The starting design was an antibody Fv with no settled way of sitting on its target, an HTH merR-type domain-containing protein: the two could not be placed together with any confidence. All structures and outcomes described here came from computation, and none was measured in an experiment.

Target sequence: MYTFDDVIQELDFVISLKTLKNWANKIEKLTDTRFVRKYEKNTTGRSYGYKVFSFDQIEQFKKLVFMREQNISLEKAILSAFLSNEEKEQMETIEIRKKEYEEFRNDTKQLIKLAKKVLEENEQLKSKILSIEEMVKNKQAAT

Starting design: VH: QVQLVQSGAEVKKPGASVKVSCKASGYTFTKYGMSWVRQAPGQGLEWMGVIYPGGNTLYAQKLQGRVTMTTDTSTSTAYMELRSLRSDDTAVYYCARRKRGSLDVWGQGTTVTVSS VL: DIQMTQSPSSLSASVGDRVTITCRASEDLDGYPSWYQQKPGKAPKLLIYATDKLETGVPSRFSGSGSGTDFTLTISSLQPEDFATYYCQQNFLRPTFGQGTKLEIK

Predicted starting complex, target first:
Amino acid sequence: MYTFDDVIQELDFVISLKTLKNWANKIEKLTDTRFVRKYEKNTTGRSYGYKVFSFDQIEQFKKLVFMREQNISLEKAILSAFLSNEEKEQMETIEIRKKEYEEFRNDTKQLIKLAKKVLEENEQLKSKILSIEEMVKNKQAAT
Amino acid sequence: QVQLVQSGAEVKKPGASVKVSCKASGYTFTKYGMSWVRQAPGQGLEWMGVIYPGGNTLYAQKLQGRVTMTTDTSTSTAYMELRSLRSDDTAVYYCARRKRGSLDVWGQGTTVTVSS
Amino acid sequence: DIQMTQSPSSLSASVGDRVTITCRASEDLDGYPSWYQQKPGKAPKLLIYATDKLETGVPSRFSGSGSGTDFTLTISSLQPEDFATYYCQQNFLRPTFGQGTKLEIK
């Protein structure tokens, strides 16, 4: 297992330790990746934890750095380098559900529009019936 | 033993193009990127761009569209071409090897003078 | 792009003096800055990489430090050959140089 300092050396110091730590935190925020933590005691006897990394994760960090150097956004680069196949499939499913919801919402809007038009026509027909009834009533009274 | 040797001085008119070469020796050319930096008379250093191993490039914003960086791995030579030259492109142009995020080896410089 | 502002722009000093040159980034850097020395008519020479690491062949009187946005180059005891212009550079995604600091003999 490798420390942050080992990863910095493997990345040939292209990014700072501060940036690598920020990227590691953002990776855990954006993906299901969870880095292994080791715990040691300091000179006062309190435990502290630090992240450690596998060789495969170093290769993922190299991919991330390469993509950043190609001017790819950090979020997109993280997803490309650290997103599992399961996570990719889940995000595709969410995208499909968003499309389906937008279609349903648009269909609902059109249905409401049609219902309003039908109600307007109903009110016009009701008015016309009342007018005809009044004409019939007046004609009967003359007789 | 690591050396970068650049092509000779150039005098150009506005609107022309210049192509500066940078021949590398003493190291595995394909392992490291090559950056280009220029320096106008009496001025500081200005990063122009980089060509990475494999051929991908990244250019300074103000030069985007006017600069092309290439390599020839068979001769271990990098090239920088600057088009549509203006008088404010008068400068010394350097190539420099990119290692450890820094520019550790520099060419001797190529003076390009743009005058009418 | 990240701007690197050096201070001072020039300074005069005597052989044996301790000199400090500072470089301030417009925002926190993703990479580690470098320092270069340039003598008139010559190409720049790398002094410090990764903020504080000495390049091969550079005398130990040169040192670098800093973090975040504030970085320094220190020469602990000036020698005659140290009179030059010094540049810092941030070196990740479209690198930028500081404007330079000219160190002259008093």
């Amino acid at each position: 297992m490798y420390t942050f300092d080992d990863v910095i050396q493997e990345l040939d110091f292209v990014i700072s330790l501060k940036t690598l730590k920020n990227w590691a935190n953002k990776i855990e925020k954006l993906t299901d990746t969870r880095f292994v933590r080791k715990y040691e005691k300091n000179t006062t006897g309190r435990s502290y934890g630090y992240k450690v990394f596998s060789f495969d994760q170093i290769e993922q960090f190299k991919k991330l750095v390469f993509m950043r150097e190609q001017n790819i956004s950090l979020e997109k680069a993280i997803l490309s380098a650290f997103l599992s196949n399961e996570e990719k499939e889940q995000m595709e499913t969410i995208e499909i559900r968003k499309k389906e919801y937008e279609e349903f919402r648009n269909d609902t809007k059109q249905l409401i529009k049609l219902a309003k038009k039908v109600l307007e026509e109903n009110e016009q027909l009701k008015s016309k019936i009342l007018s005809i009834e009044e004409m019939v009533k007046n004609k009967q009274a003359a007789t | 033993q690591v050396q970068l040797v650049q092509s000779g001085a150039e005098v150009k008119k506005p609107g022309a193009s210049v192509k500066v070469s940078c021949k590398a020796s003493g190291y595995t050319f394909t392992k490291y990127g090559m950056s280009w930096v220029r320096q106008a008379p009496g001025q500081g250093l200005e990063w122009m761009g980089v060509i990475y191993p494999g051929g991908n490039t990244l250019y300074a914003q103000k030069l985007q569209g006017r600069v092309t960086m290439t390599t020839d791995t068979s001769t271990s030579t990098a090239y920088m071409e600057l088009r549509s030259l203006r008088s404010d492109d008068t400068a010394v142009y350097y190539c420099a090897r990119r290692k450890r995020g820094s520019l550790d080896v520099w060419g001797q410089g190529t003076t390009v003078t743009v005058s009418s | 792009d990240i701007q690197m502002t050096q201070s001072p722009s020039s300074l005069s000093a005597s052989v044996g003096d301790r000199v400090t040159i500072t470089c301030r980034a417009s925002e926190d850097l993703d990479g580690y800055p470098s320092w270069y020395q340039q003598k008139p008519g010559k190409a720049p020479k790398l002094l410090i990489y990764a903020t504080d690491k000495l390049e091969t062949g550079v005398p130990s009187r040169f040192s670098g430090s800093g973090s975040g946005t504030d970085f320094t180059l220190t020469i602990s005891s000036l020698q005659p050959e140290d009179f030059a212009t010094y540049y810092c550079q941030q070196n990740f995604l479209r690198p930028t140089f500081g404007q330079g600091t000219k160190l002259e003999i008093k």

Residues are numbered sequentially along each chain, not by an antibody numbering scheme.

Round 1 tried heavy-chain L103F, in CDR-H3, and the change was predicted to be deleterious. It exchanged a branched aliphatic side chain for a larger aromatic one. Neither version had a reliable pose, so contacts could not explain the loss. The starting sequence remained the working design.

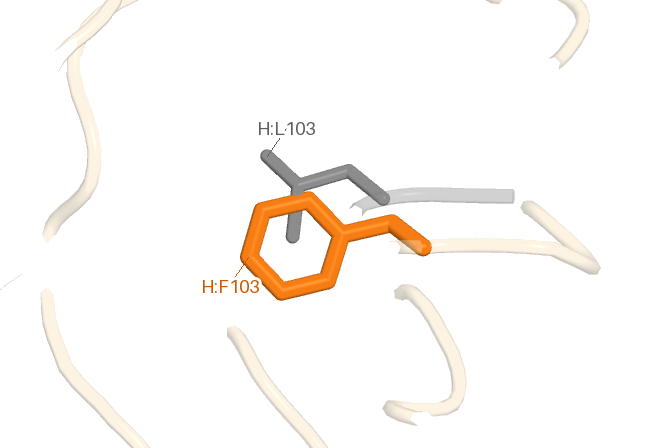
Heavy-chain L103F, with the old side chain gray and the new one orange; target residues, blue in other close-ups, are too distant to be drawn. These views use one predicted model apiece and draw its polar contacts as dashes; the description keeps to bonds found in a majority of the models.

In round 2, heavy-chain Y52L in CDR-H2 lowered computed binding. Leucine kept some hydrophobic bulk while giving up the ring and hydroxyl of tyrosine, but with the placement still uncertain there was no telling whether either mattered. The change was dropped.

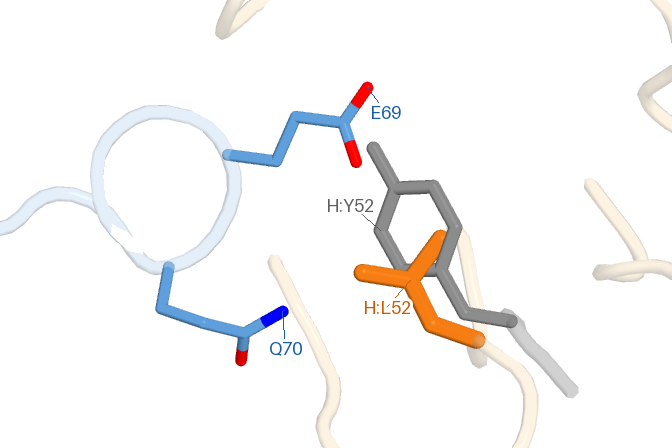
Heavy-chain Y52L with target E69 and Q70.

Round 3 made light-chain D30L, in CDR-L1, and the predicted effect was negative. A small acidic residue became a hydrophobic one, again without a dependable pose from which to read the cause. The aspartate stayed.

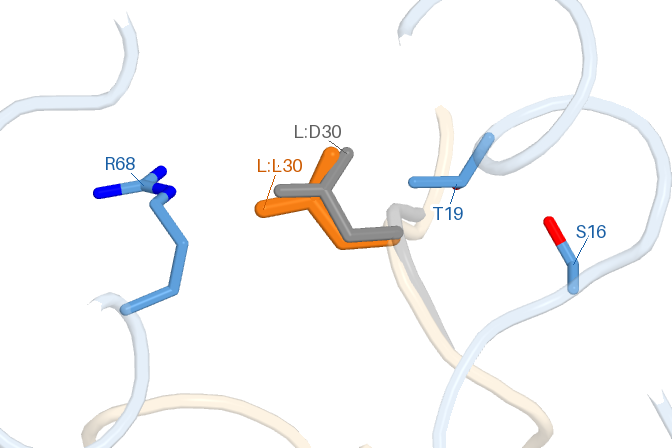
Light-chain D30L with target S16, T19 and R68.

Round 4 tested heavy-chain Y52R, and the modelled interaction got stronger. The Fv now took up a definite position, with the arginine forming a salt bridge to target E69, on a helix. That charge pair, which neither tyrosine nor leucine could offer, plausibly helped to locate the binder at this stage. The change entered the working design.

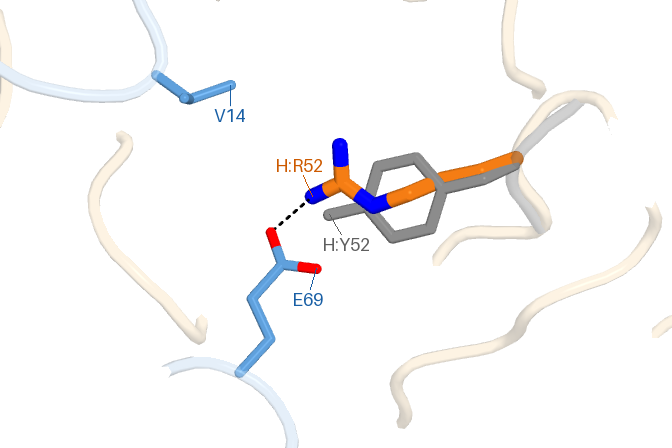
Heavy-chain Y52R with target V14 and E69, the old binder laid onto the new pose.

Light-chain L93P, in CDR-L3, gave a large predicted gain in round 5. The leucine had rested against target R68 and E69, whereas the proline only grazed them. The new contacts came from its neighbours: light-chain N91 gained a hydrogen bond to the backbone of target V14, and light-chain F92 settled against target V65 and R68. Proline is compact and restricts the backbone, so it probably helped by shaping the loop or letting it approach more closely. It was carried forward.

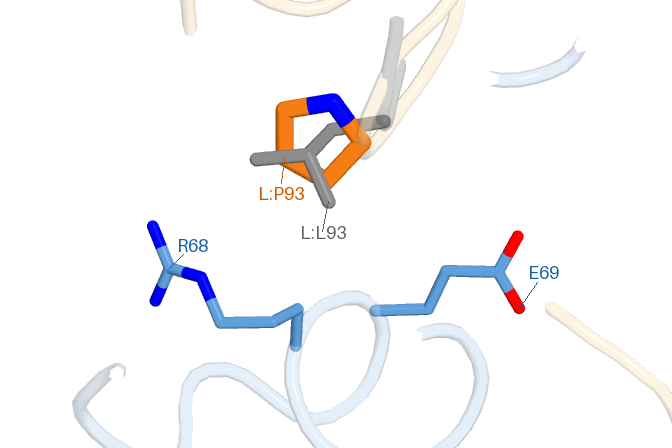
Light-chain L93P with target R68 and E69.

Round 6, heavy-chain R100K in CDR-H3, was predicted to be neutral. Both residues lay against target F13 and hydrogen-bonded to target D12 through their own backbone. Lysine, like arginine, has a long aliphatic stem to lay against a ring, so the guanidinium group appeared dispensable. The working design kept arginine.

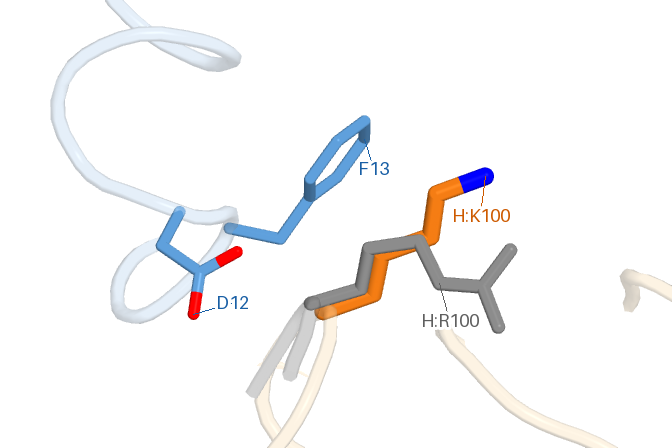
Heavy-chain R100K with target D12 and F13.

With light-chain N91K in round 7, computed binding went down. This CDR-L3 asparagine had hydrogen-bonded to the backbone of target F13 and V14, while the lysine found no consistent partner. A short amide suits the exposed peptide groups of a loop, and a long, flexible amine probably could not reproduce its geometry. A new salt bridge from heavy-chain R98 to target D12 did not make up the difference, and the change was discarded.

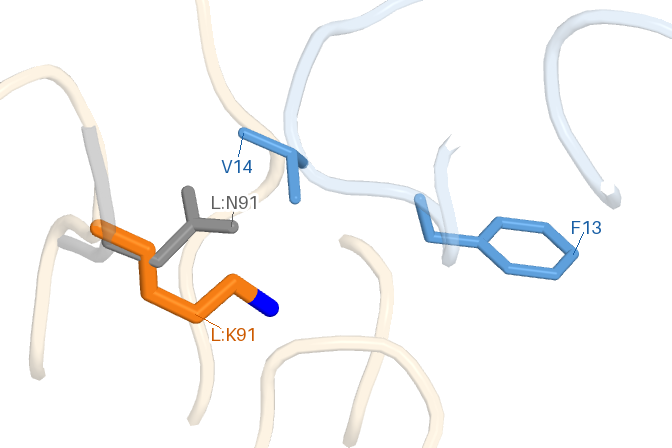
Light-chain N91K with target F13 and V14.

Round 8 combined heavy-chain N56T and K99M with light-chain F92W, and the predicted loss was large. In CDR-H2, threonine retained little of the asparagine's contact with target F66. In CDR-H3, methionine only brushed target D12, as lysine had. The tryptophan covered the same patch as the phenylalanine, target V14, I15, W23, V65, R68 and E69, and added a hydrogen bond to E69, but light-chain N91 lost its bond to the backbone of target V14. The larger ring may have disturbed its neighbour, though this round could not assign the loss to any one change. None was kept.

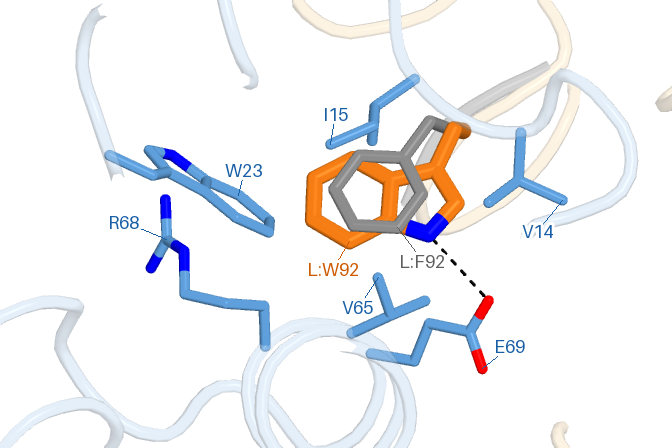
Light-chain F92W with target V14, I15, W23, V65, R68 and E69.

Round 9 combined heavy-chain R52F and L58N with light-chain D30E, and the set was predicted to be beneficial. Heavy-chain F52 gave up the salt bridge to target E69 and leaned on that residue instead. Heavy-chain R98 now paired with E69 and also touched target V14, so the glutamate still had a positive partner. In CDR-H2, heavy-chain N58 preserved the leucine's packing against target E69 and added hydrogen bonds to its backbone and to target N71. The backbone of heavy-chain T57 gained a bond to target Q70, while light-chain R94 lost one to the backbone of target E69.

Light-chain E30 kept the main-chain hydrogen bonds to target S16 and T19, but traded the aspartate's side-chain contacts with T19 for a salt bridge to target R68, presumably thanks to its extra methylene. The richer polar network offered a reasonable explanation, although no single change could be credited. All three went into the working design.

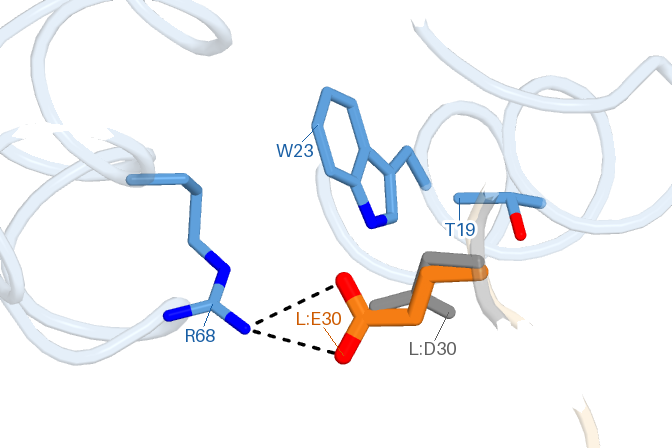
Light-chain D30E with target T19, W23 and R68.

In round 10, heavy-chain K99A left computed binding about where it was. Lysine and alanine both made only glancing contact with target D12, suggesting that this side chain contributed little despite the nearby opposite charge. The lysine was retained.

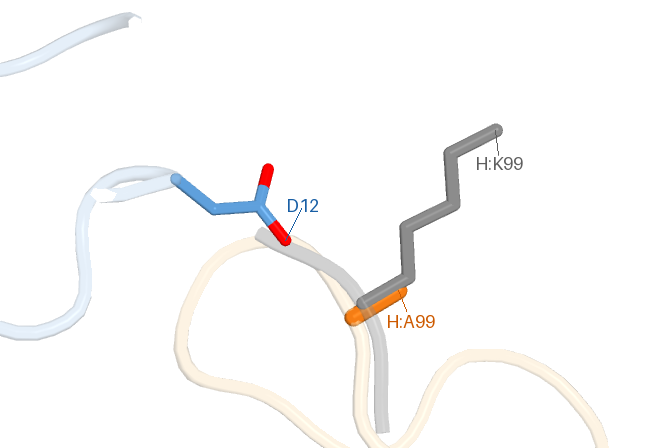
Heavy-chain K99A with target D12.

Round 11 introduced heavy-chain N58R and K99R together with light-chain P93Y, and the modelled interaction became far weaker. Beforehand, heavy-chain N58 had bonded to target E69 and N71, heavy-chain K99 had skimmed target D12, and light-chain P93 had sat against target R68. Afterwards the Fv could no longer be placed reliably. Two bulky replacements beside the same helix end may have crowded it, but the individual effects could not be separated. The set was rejected.

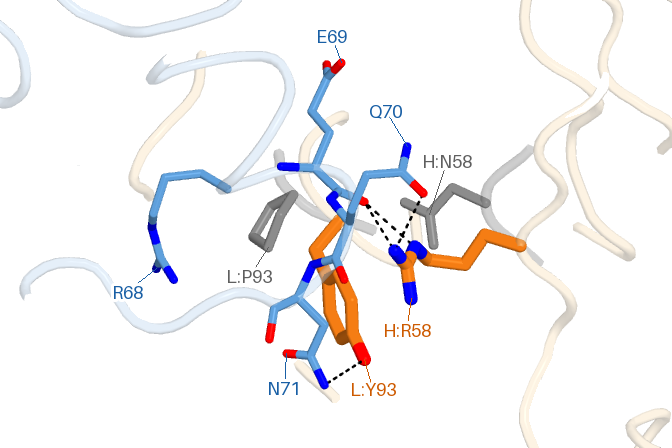
Heavy-chain N58R and light-chain P93Y with target R68, E69, Q70 and N71.

Round 12 made light-chain F92W on its own, and the predicted effect was negative. Tryptophan again reached the same target residues as phenylalanine and added a hydrogen bond to target E69, but heavy-chain R98 lost its packing against target V14. In both rounds containing this change, another binder residue had lost a contact with V14, hinting that the indole was too large to fit without disturbing its surroundings. Phenylalanine stayed.

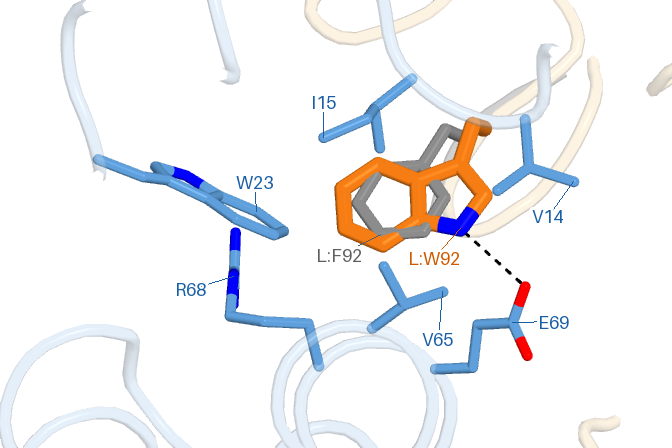
Light-chain F92W among target V14, I15, W23, V65, R68 and E69.

Heavy-chain N56G, in round 13, was predicted to be neutral. The asparagine had rested on target F66, whereas glycine scarcely reached F66 and Q70. Heavy-chain F52 picked up packing against F66, which may have compensated. The working design was left unchanged.

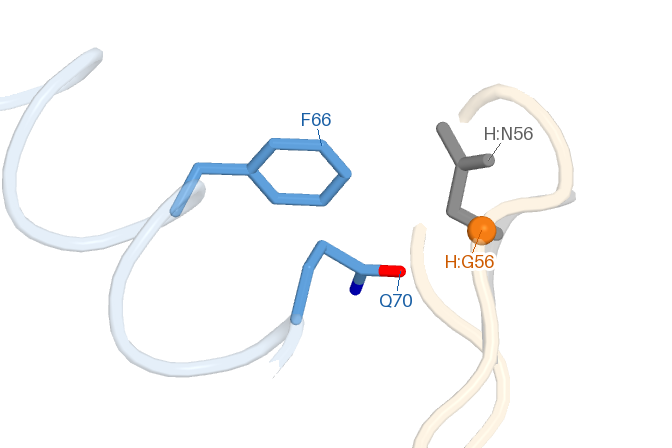
Heavy-chain N56G with target F66 and Q70.

In round 14, light-chain G31R in CDR-L1 sent computed binding sharply down. The glycine had lain just within reach of target V14, I15 and S16, and with arginine there was no trustworthy pose. A likely reading was that the two loops passed too closely to admit a long side chain, or that CDR-L1 needed a backbone conformation favored by glycine. The change was not kept.

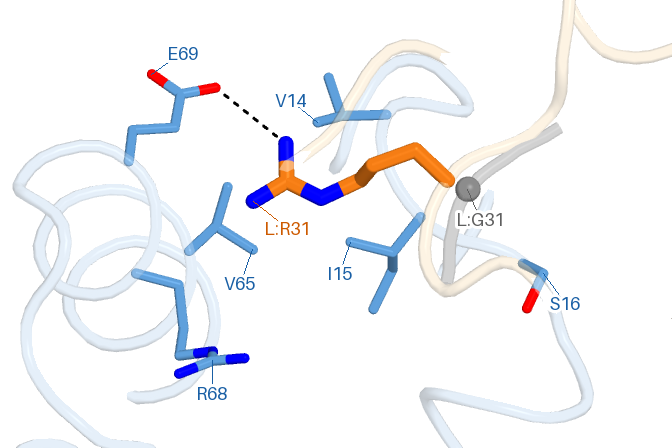
Light-chain G31R with target V14, I15, S16, V65, R68 and E69.

The best design overall was the one from round 9, which differed from the start by heavy-chain Y52F and L58N and light-chain D30E and L93P. Its predicted binding was far better than that of the starting design, though its modelled interface was only moderately confident.

Final design: VH: QVQLVQSGAEVKKPGASVKVSCKASGYTFTKYGMSWVRQAPGQGLEWMGVIFPGGNTNYAQKLQGRVTMTTDTSTSTAYMELRSLRSDDTAVYYCARRKRGSLDVWGQGTTVTVSS VL: DIQMTQSPSSLSASVGDRVTITCRASEDLEGYPSWYQQKPGKAPKLLIYATDKLETGVPSRFSGSGSGTDFTLTISSLQPEDFATYYCQQNFPRPTFGQGTKLEIK

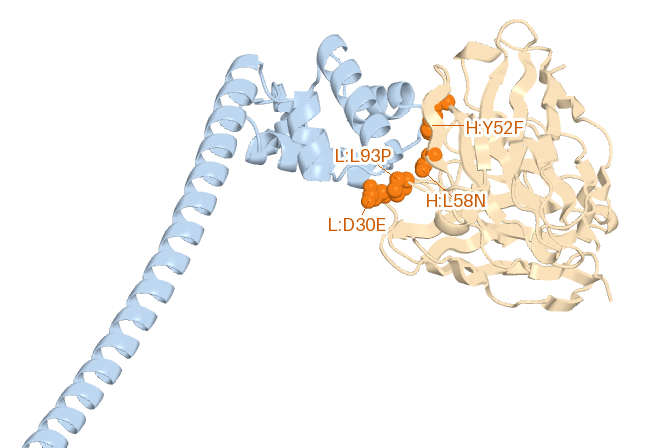
The whole final complex, with the target pale blue, the binder pale orange and the side chains that differ from the start as orange spheres.

Taken together, the predictions favored a binder that spanned two stretches of the target, D12 to W23 and V65 to N71. Light-chain F92 bridged them on a largely hydrophobic patch, where phenylalanine did better than tryptophan, with proline beside it at light-chain 93. Around this centre, the favored design matched charges: heavy-chain R98 with target E69, light-chain E30 with target R68, and light-chain D28 with target K18. Heavy-chain 52 could be aromatic when E69 had another cationic partner. Short amides suited the target's exposed backbone, at heavy-chain 58 and, when tested, at light-chain 91. Light-chain Y32 laid its ring along target F13, I15 and S16, while the backbone of heavy-chain R100 and G101 held target D12.

The predictions tolerated glycine at heavy-chain 56, alanine at 99 and lysine at 100. They argued against arginine in place of light-chain G31, lysine at light-chain 91, a larger ring at light-chain 92 and, less certainly, bulky residues at heavy-chain 58 and light-chain 93.